# Redesigning a nanobody against a DUF488 family protein

The target, a DUF488 family protein: MPIRMKRIYAPIEAEDGKRVLVDRLWPRGVSKLEAKIDEWPKILTPSNELRKWYHQDMVAHWDEFKVRYMKELAAHPTELNDLRQLAVREQITLLTAAKEEQHNHVVILKQCLEQK

The starting nanobody, numbered sequentially along the chain: QVQLQESGGGLVQAGGSLRLSCAASGGSLRLTAMGWFRQAPGKEREFVAASFSSGGRTYYADSVRGRFTISRDNAKNTVYLEMNSLKPEDTAVYYCAAGFLDEDEYSREGMYLFWGQGTQVTVSS

In silico complex, binder last:
Amino acid sequence: MPIRMKRIYAPIEAEDGKRVLVDRLWPRGVSKLEAKIDEWPKILTPSNELRKWYHQDMVAHWDEFKVRYMKELAAHPTELNDLRQLAVREQITLLTAAKEEQHNHVVILKQCLEQK
Amino acid sequence: QVQLQESGGGLVQAGGSLRLSCAASGGSLRLTAMGWFRQAPGKEREFVAASFSSGGRTYYADSVRGRFTISRDNAKNTVYLEMNSLKPEDTAVYYCAAGFLDEDEYSREGMYLFWGQGTQVTVSS
């Protein structure tokens, strides 16, 4: 099944399937009850160190961020595989508060989940 | 979504014991923590104990350390709270909570994504 990506602030839709939050921090202004989050695999999000470094200059740091984040994901193969298996069995939507839609960590995570 | 079901509450005399259970169902990914909070009438909800799936680490509020023991059955996705040497001050509604939190967040109520409905524990003098 294609893995969906959307902002957590976008309306909840039935086609979301399992709603998986992939931000390290809980998004500002989002009620836990209303967000209907099914899974929150924080261990598969960028480390605080990596996130802070990347945000110092997202344009300049994007290429290196991809390499470093993929390396962090490789350190958690059981958790990554568990999420991959969920995505095989069911429709999932990866949720983030990030405003940048094309150059964010969720794009990288989705690519890693779709690899065999 | 993960659903939590508590059981085991009740009325007990001071000095007595109770065992609470909380079973998790409906989830797909492994929860990193399961634990217990309690709320006495007119007071804020407070942390009691937590168990983490990795490493078997457990954490306790100072007020219950040495008297309460938290344990986890990973095969059943169930956490237990053995409460011994109960005092009237332990009277509260006990809530099971669970989530995907880091170990240093164990006492932060807001980091637990899933909550049970609560079970009443009453300790009479």

All structures and binding outcomes here were predicted by computer, not measured.

## Round 1

The nanobody replacements p.Gly110Asp + p.Tyr112Gln sharply reduced predicted binding. In CDR3, the backbone of Gly110 had hydrogen-bonded to target Lys32, while Tyr112 had no lasting contact. The variant could not be placed reliably, so the starting design remained the running best.

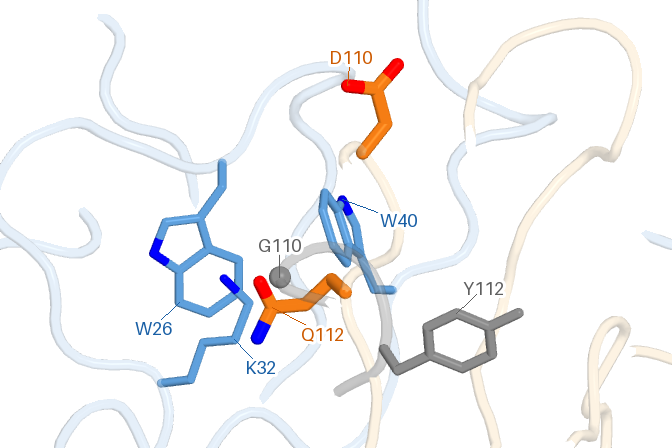
Replacements p.Gly110Asp + p.Tyr112Gln overlaid on the earlier pose near target Trp26, Lys32 and Trp40, with old side chains gray, new ones orange and target residues blue. These views use one predicted model apiece and draw its polar contacts as dashes; the text follows the consensus of the predictions, so the two can differ.

## Round 2

With p.Leu29His + p.Gly110Arg + p.Leu113Ile, the design ranked far worse. Leu29, in CDR1, had nestled against target Pro41, Leu83 and Leu86, a greasy patch that may suit polar histidine poorly. Leu113, in CDR3, had touched target Trp26, Lys32 and Trp40. No dependable pose emerged to separate the effects.

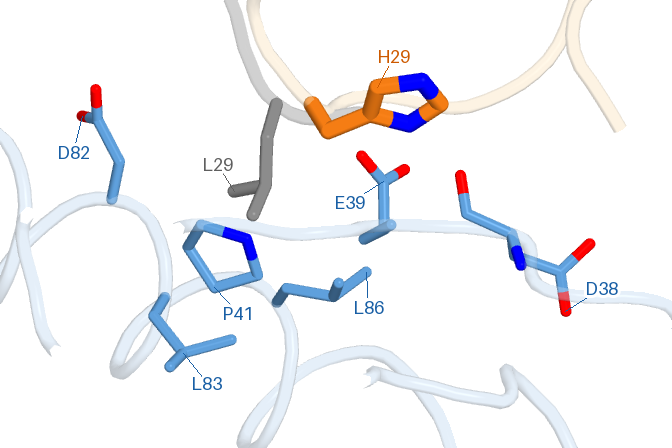
Replacement p.Leu29His overlaid on the earlier pose near target Pro41, Leu83 and Leu86.

## Round 3

The pair p.Phe100Arg + p.Met111Tyr greatly improved predicted binding and became the running best. Both old CDR3 side chains had leaned on target Trp40. Arg100 instead met target Pro41 and formed backbone-to-backbone hydrogen bonds with Lys42 and Ile43, while Tyr111 lay against that lysine.

Elsewhere, binder Asp102 gained a salt bridge to target Arg24, and binder Arg30 reached target Asp82, though Gln1 and Leu29 lost hydrogen bonds. The gain probably reflected this broader rearrangement.

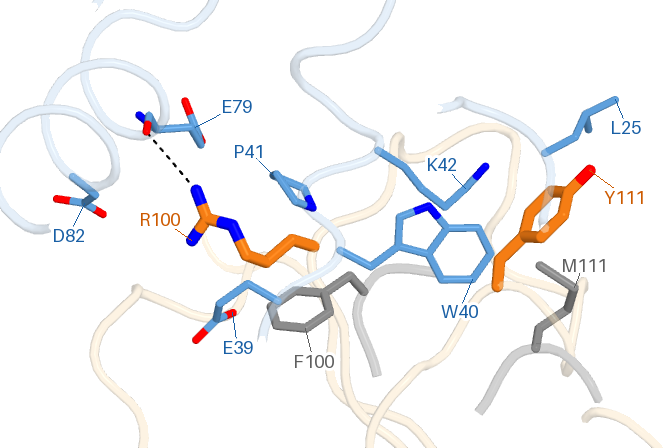
Replacements p.Phe100Arg + p.Met111Tyr near target Trp40, Pro41 and Lys42.

## Round 4

Next, p.Arg100Gln + p.Asp102Tyr + p.Leu113Pro underperformed badly in silico. Tyrosine removed the charge that had paired with target Arg24, and proline may have distorted CDR3 where Leu113 had touched target Glu39. Without a trustworthy pose, these remained guesses.

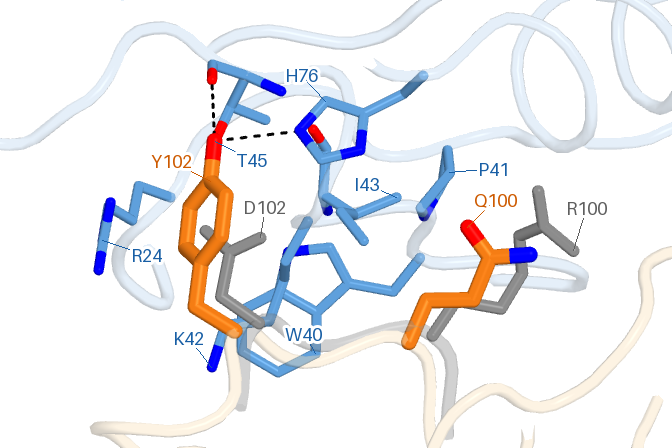
Replacements p.Arg100Gln + p.Asp102Tyr near target Arg24, Pro41, Lys42 and Ile43.

## Round 5

The modelled interface deteriorated severely with p.Arg30Thr + p.Asp102Ser + p.Glu105Tyr. All three old residues had made salt bridges: Arg30 to target Asp82, Asp102 to target Arg24, and Glu105 to target Arg24 and Lys42. Neutralizing them together could explain why no clear pose was found.

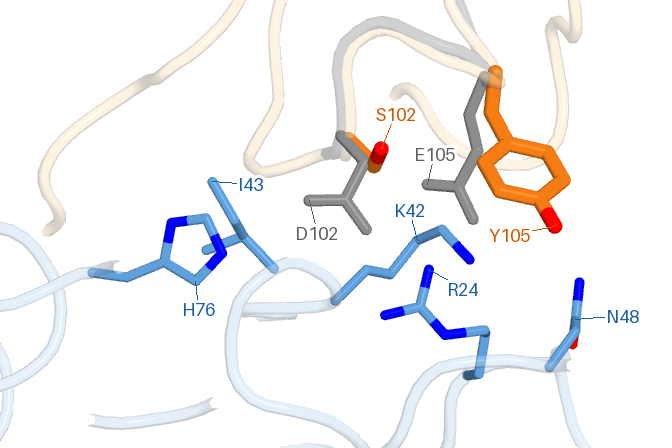
Replacements p.Glu105Tyr + p.Asp102Ser overlaid on the earlier pose near target Arg24 and Lys42.

## Round 6

The combination p.Ser28Lys + p.Gly110Gln + p.Leu113Ile was predicted to impair binding heavily. Small residues had sat against target Leu86 at CDR1 position 28 and target Lys32 at position 110. Longer side chains may have crowded these sites, but the variant's placement was too uncertain to tell.

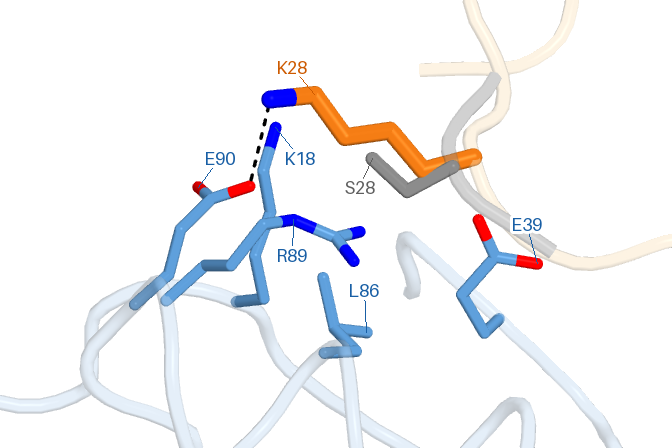
Replacement p.Ser28Lys near target Glu39, Leu86 and Arg89.

## Round 7

With p.Asp102His + p.Glu103Asp, the design outperformed the running best in silico and took its place. His102 traded the salt bridge to target Arg24 for a hydrogen bond and close packing, stayed against target Ile43, and hydrogen-bonded to the backbone of target Lys42. Its polar ring seemed the likelier contributor, since neither residue at 103 steadily touched the target.

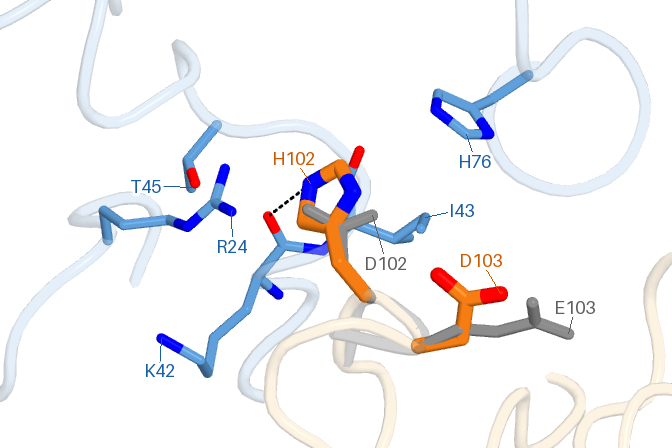
Replacements p.Asp102His + p.Glu103Asp near target Arg24, Lys42 and Ile43.

## Round 8

Predicted binding fell steeply with p.Arg100Phe + p.Gly110Leu. Phe100 kept the backbone pairing and touched target Trp40, but gave up a salt bridge that Arg100 had by then formed with target Glu39. Leu110 retained the backbone bond to target Lys32. Binder Leu101 and His102 both lost hold of target Lys42, suggesting that the added bulk had disturbed the loop.

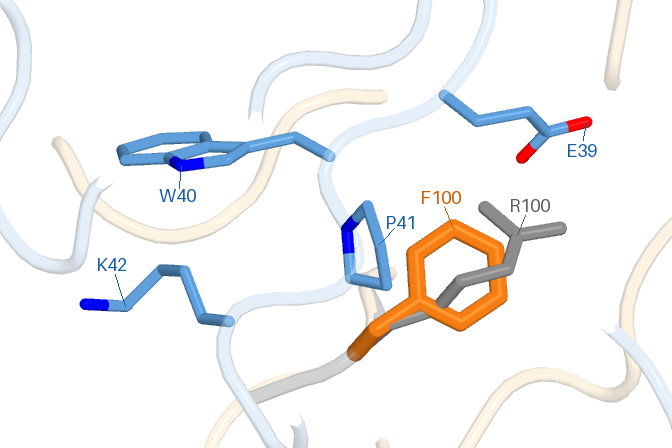
Replacement p.Arg100Phe near target Glu39, Trp40, Pro41 and Lys42.

## Round 9

The set p.Ser53Ala + p.Arg100Ile + p.Tyr111Asn ranked better and became the running best. Ile100 preserved the backbone pairing and fitted against target Pro41 and Ile43, a natural setting for a hydrocarbon side chain, without the salt bridge to Glu39. Asn111 gave up tyrosine's contact with target Leu25 but hydrogen-bonded to Lys42, against which binder Glu105 now also rested.

Position 53, in CDR2, made no lasting contact, and CDR1 lost some packing. No replacement could be credited alone.

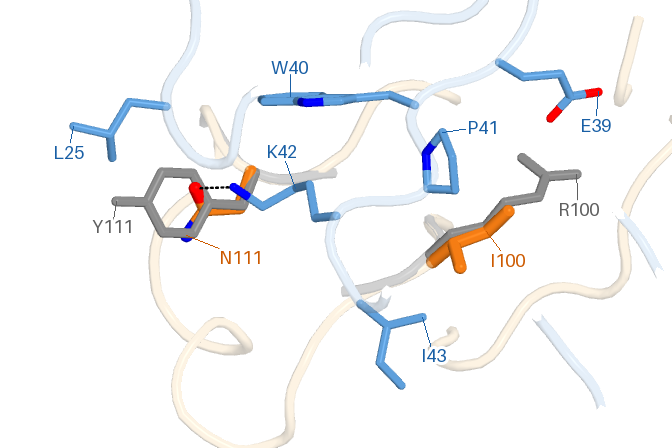
Replacements p.Arg100Ile + p.Tyr111Asn near target Pro41, Lys42 and Ile43.

## Round 10

Restoring two starting residues, p.Ile100Phe + p.His102Asp, ranked far worse. Asp102 regained the salt bridge to target Arg24, and Phe100 kept the backbone pairing, but neither side chain lay against target Ile43. A close fit there apparently mattered more than the extra charge pair.

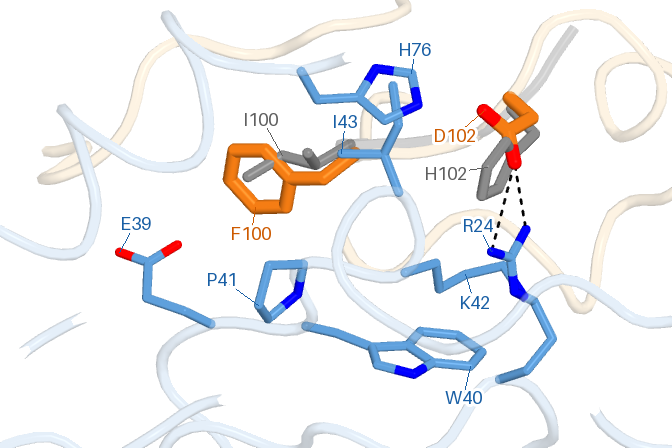
Replacements p.Ile100Phe + p.His102Asp near target Arg24, Trp40 and Ile43.

## Round 11

With p.Ser28Val + p.Glu105Leu, predicted binding dropped sharply and no convincing pose remained. Leucine could not reproduce glutamate's salt bridges to target Arg24 and Lys42. Branched valine may also have fitted poorly where serine's backbone had bonded to target Glu39.

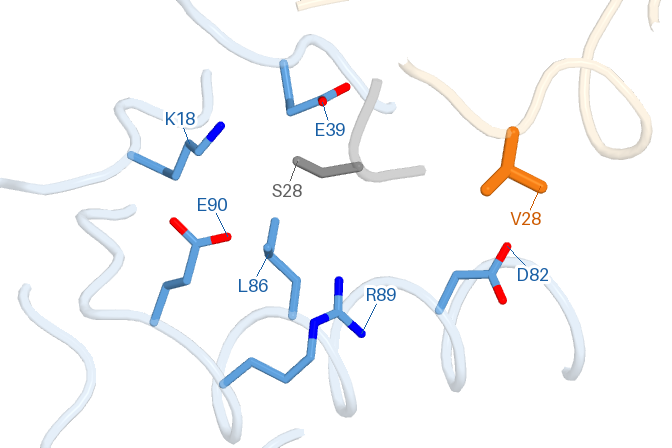
Replacement p.Ser28Val overlaid on the earlier pose near target Glu39 and Leu86.

## Round 12

The pair p.Ser28Ala + p.Leu29Ile left predicted binding essentially unchanged and was not carried forward. Ala28 kept serine's contacts with target Glu39 and Leu86, so the hydroxyl seemed dispensable. Ile29 held on to target Leu83 and exchanged Leu86 for Pro41 and Glu79, apparently an even trade.

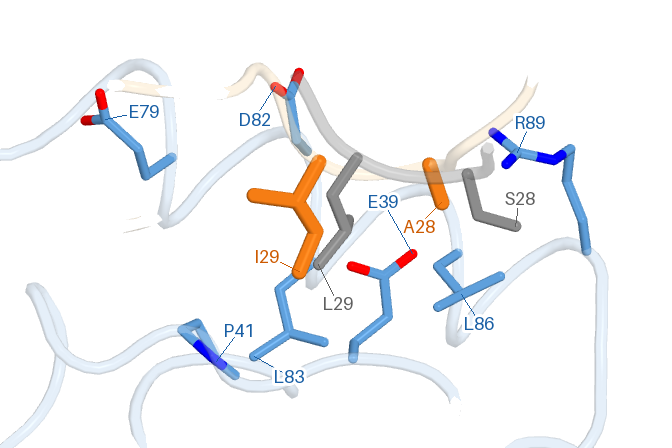
Replacements p.Leu29Ile + p.Ser28Ala near target Glu39, Pro41, Leu83 and Leu86.

## Round 13

A large deterioration of the modelled interface followed p.Leu29Pro + p.Leu101Phe. Proline may have bent CDR1 away from target Leu83 and Leu86, or phenylalanine may have been too big where Leu101 had met target Lys42. The complex was too poorly defined to decide.

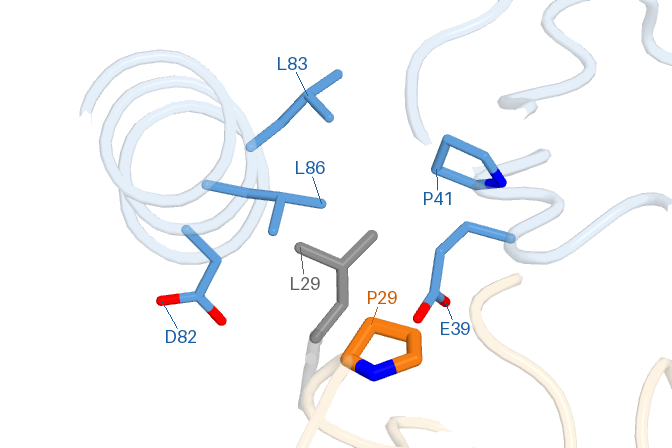
Replacement p.Leu29Pro overlaid on the earlier pose near target Leu83 and Leu86.

## Round 14

The replacements p.Ile100Glu + p.His102Arg underperformed by a wide margin in silico. Glu100 still touched target Pro41 and Ile43, but brought a charge to that nonpolar spot. Arg102 lost histidine's contacts and placed a positive charge close to target Arg24, a likely source of repulsion.

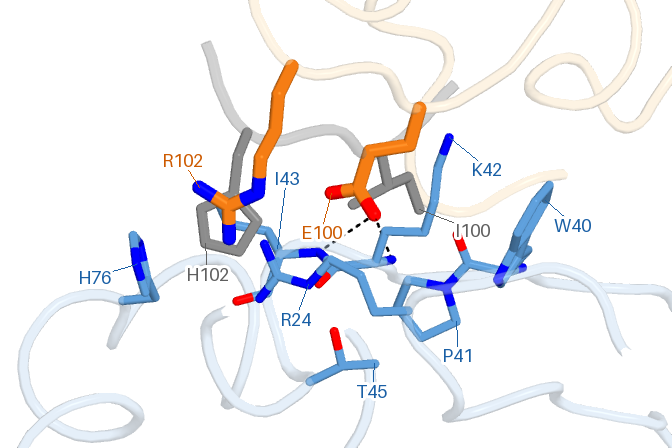
Replacements p.Ile100Glu + p.His102Arg near target Arg24, Pro41 and Ile43.

## Round 15

With p.Ile100Leu + p.Glu105Tyr, the design ranked far worse and had no reliable pose. Leucine kept the nonpolar character facing target Pro41 and Ile43, though with a different shape. Losing the Glu105 salt bridges was the stronger suspect, as in rounds 5 and 11, but was never tested alone.

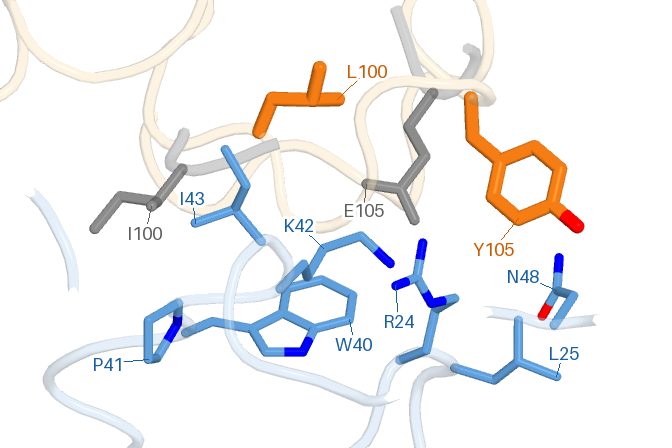
Replacements p.Ile100Leu + p.Glu105Tyr overlaid on the earlier pose near target Arg24, Lys42 and Ile43.

## Round 16

The pair p.Gly110Lys + p.Leu113Tyr was predicted to impair binding severely. Lysine added a positive charge where glycine had bonded to target Lys32, and tyrosine added bulk where leucine had met target Glu39 and Trp40. Either could explain the failure to settle on a pose.

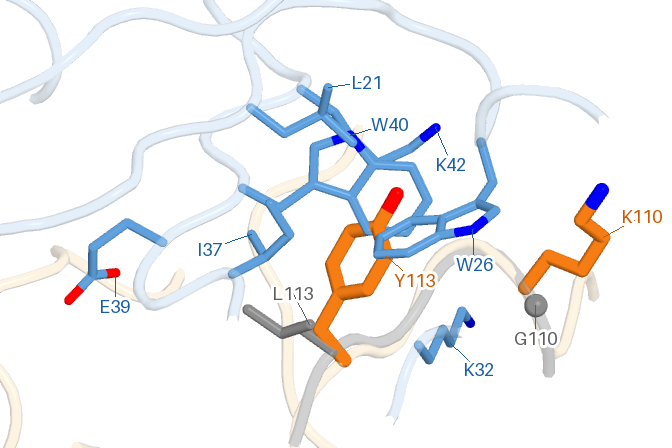
Replacements p.Leu113Tyr + p.Gly110Lys overlaid on the earlier pose near target Lys32, Glu39 and Trp40.

## Round 17

Predicted binding was greatly reduced by p.Leu29Ile + p.Leu113Asn. Ile29 made the same contacts as in round 12, where it was tolerated, which pointed to Asn113. That polar residue still touched target Trp40 but lost Glu39, and was probably a poorer partner than leucine for the aromatic ring.

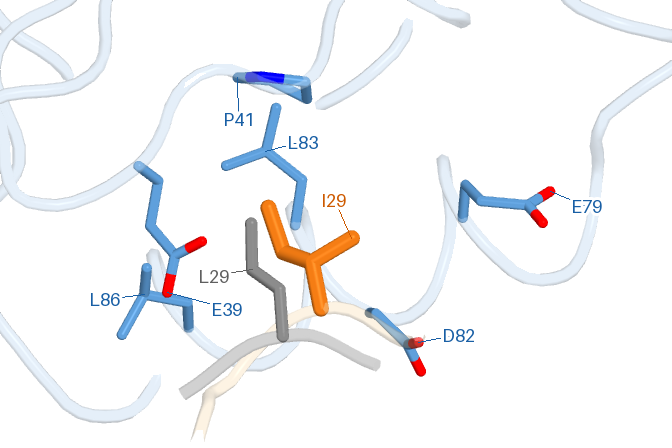
Replacement p.Leu29Ile near target Pro41, Glu79 and Leu83.

## What the predictions favor

The overall best came from round 9. It carried p.Ser53Ala + p.Phe100Ile + p.Asp102His + p.Glu103Asp + p.Met111Asn and ranked far better than the start, with a confidently modelled interface.

Its sequence: QVQLQESGGGLVQAGGSLRLSCAASGGSLRLTAMGWFRQAPGKEREFVAASFASGGRTYYADSVRGRFTISRDNAKNTVYLEMNSLKPEDTAVYYCAAGILHDDEYSREGNYLFWGQGTQVTVSS

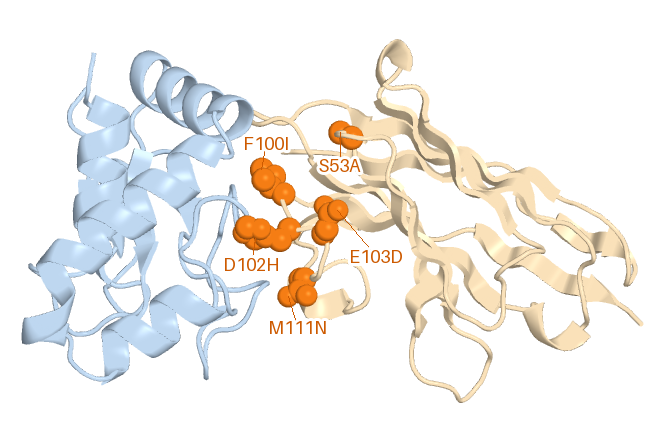
The final complex, with the target pale blue, the binder pale orange and side chains that differ from the start as orange spheres.

Because replacements always came in groups, single-position preferences are inferences. The predictions favor a CDR3 backbone paired with target Lys42 and Ile43, with isoleucine at 100 against Pro41 and Ile43. Around target Arg24 and Lys42, they favor leucine at 101, histidine at 102, glutamate at 105 and asparagine at 111. They also favor keeping Gly110 beside target Lys32 and Leu113 against target Trp40.

In CDR1, they favor a small residue at 28, leucine or isoleucine at 29 against target Leu83, and arginine at 30 opposite target Asp82. Changes to avoid, on this evidence, include a positive charge at 102, a return to phenylalanine at 100, loss of the acid at 105, any side chain at 110, and proline or polar residues at 29 and 113.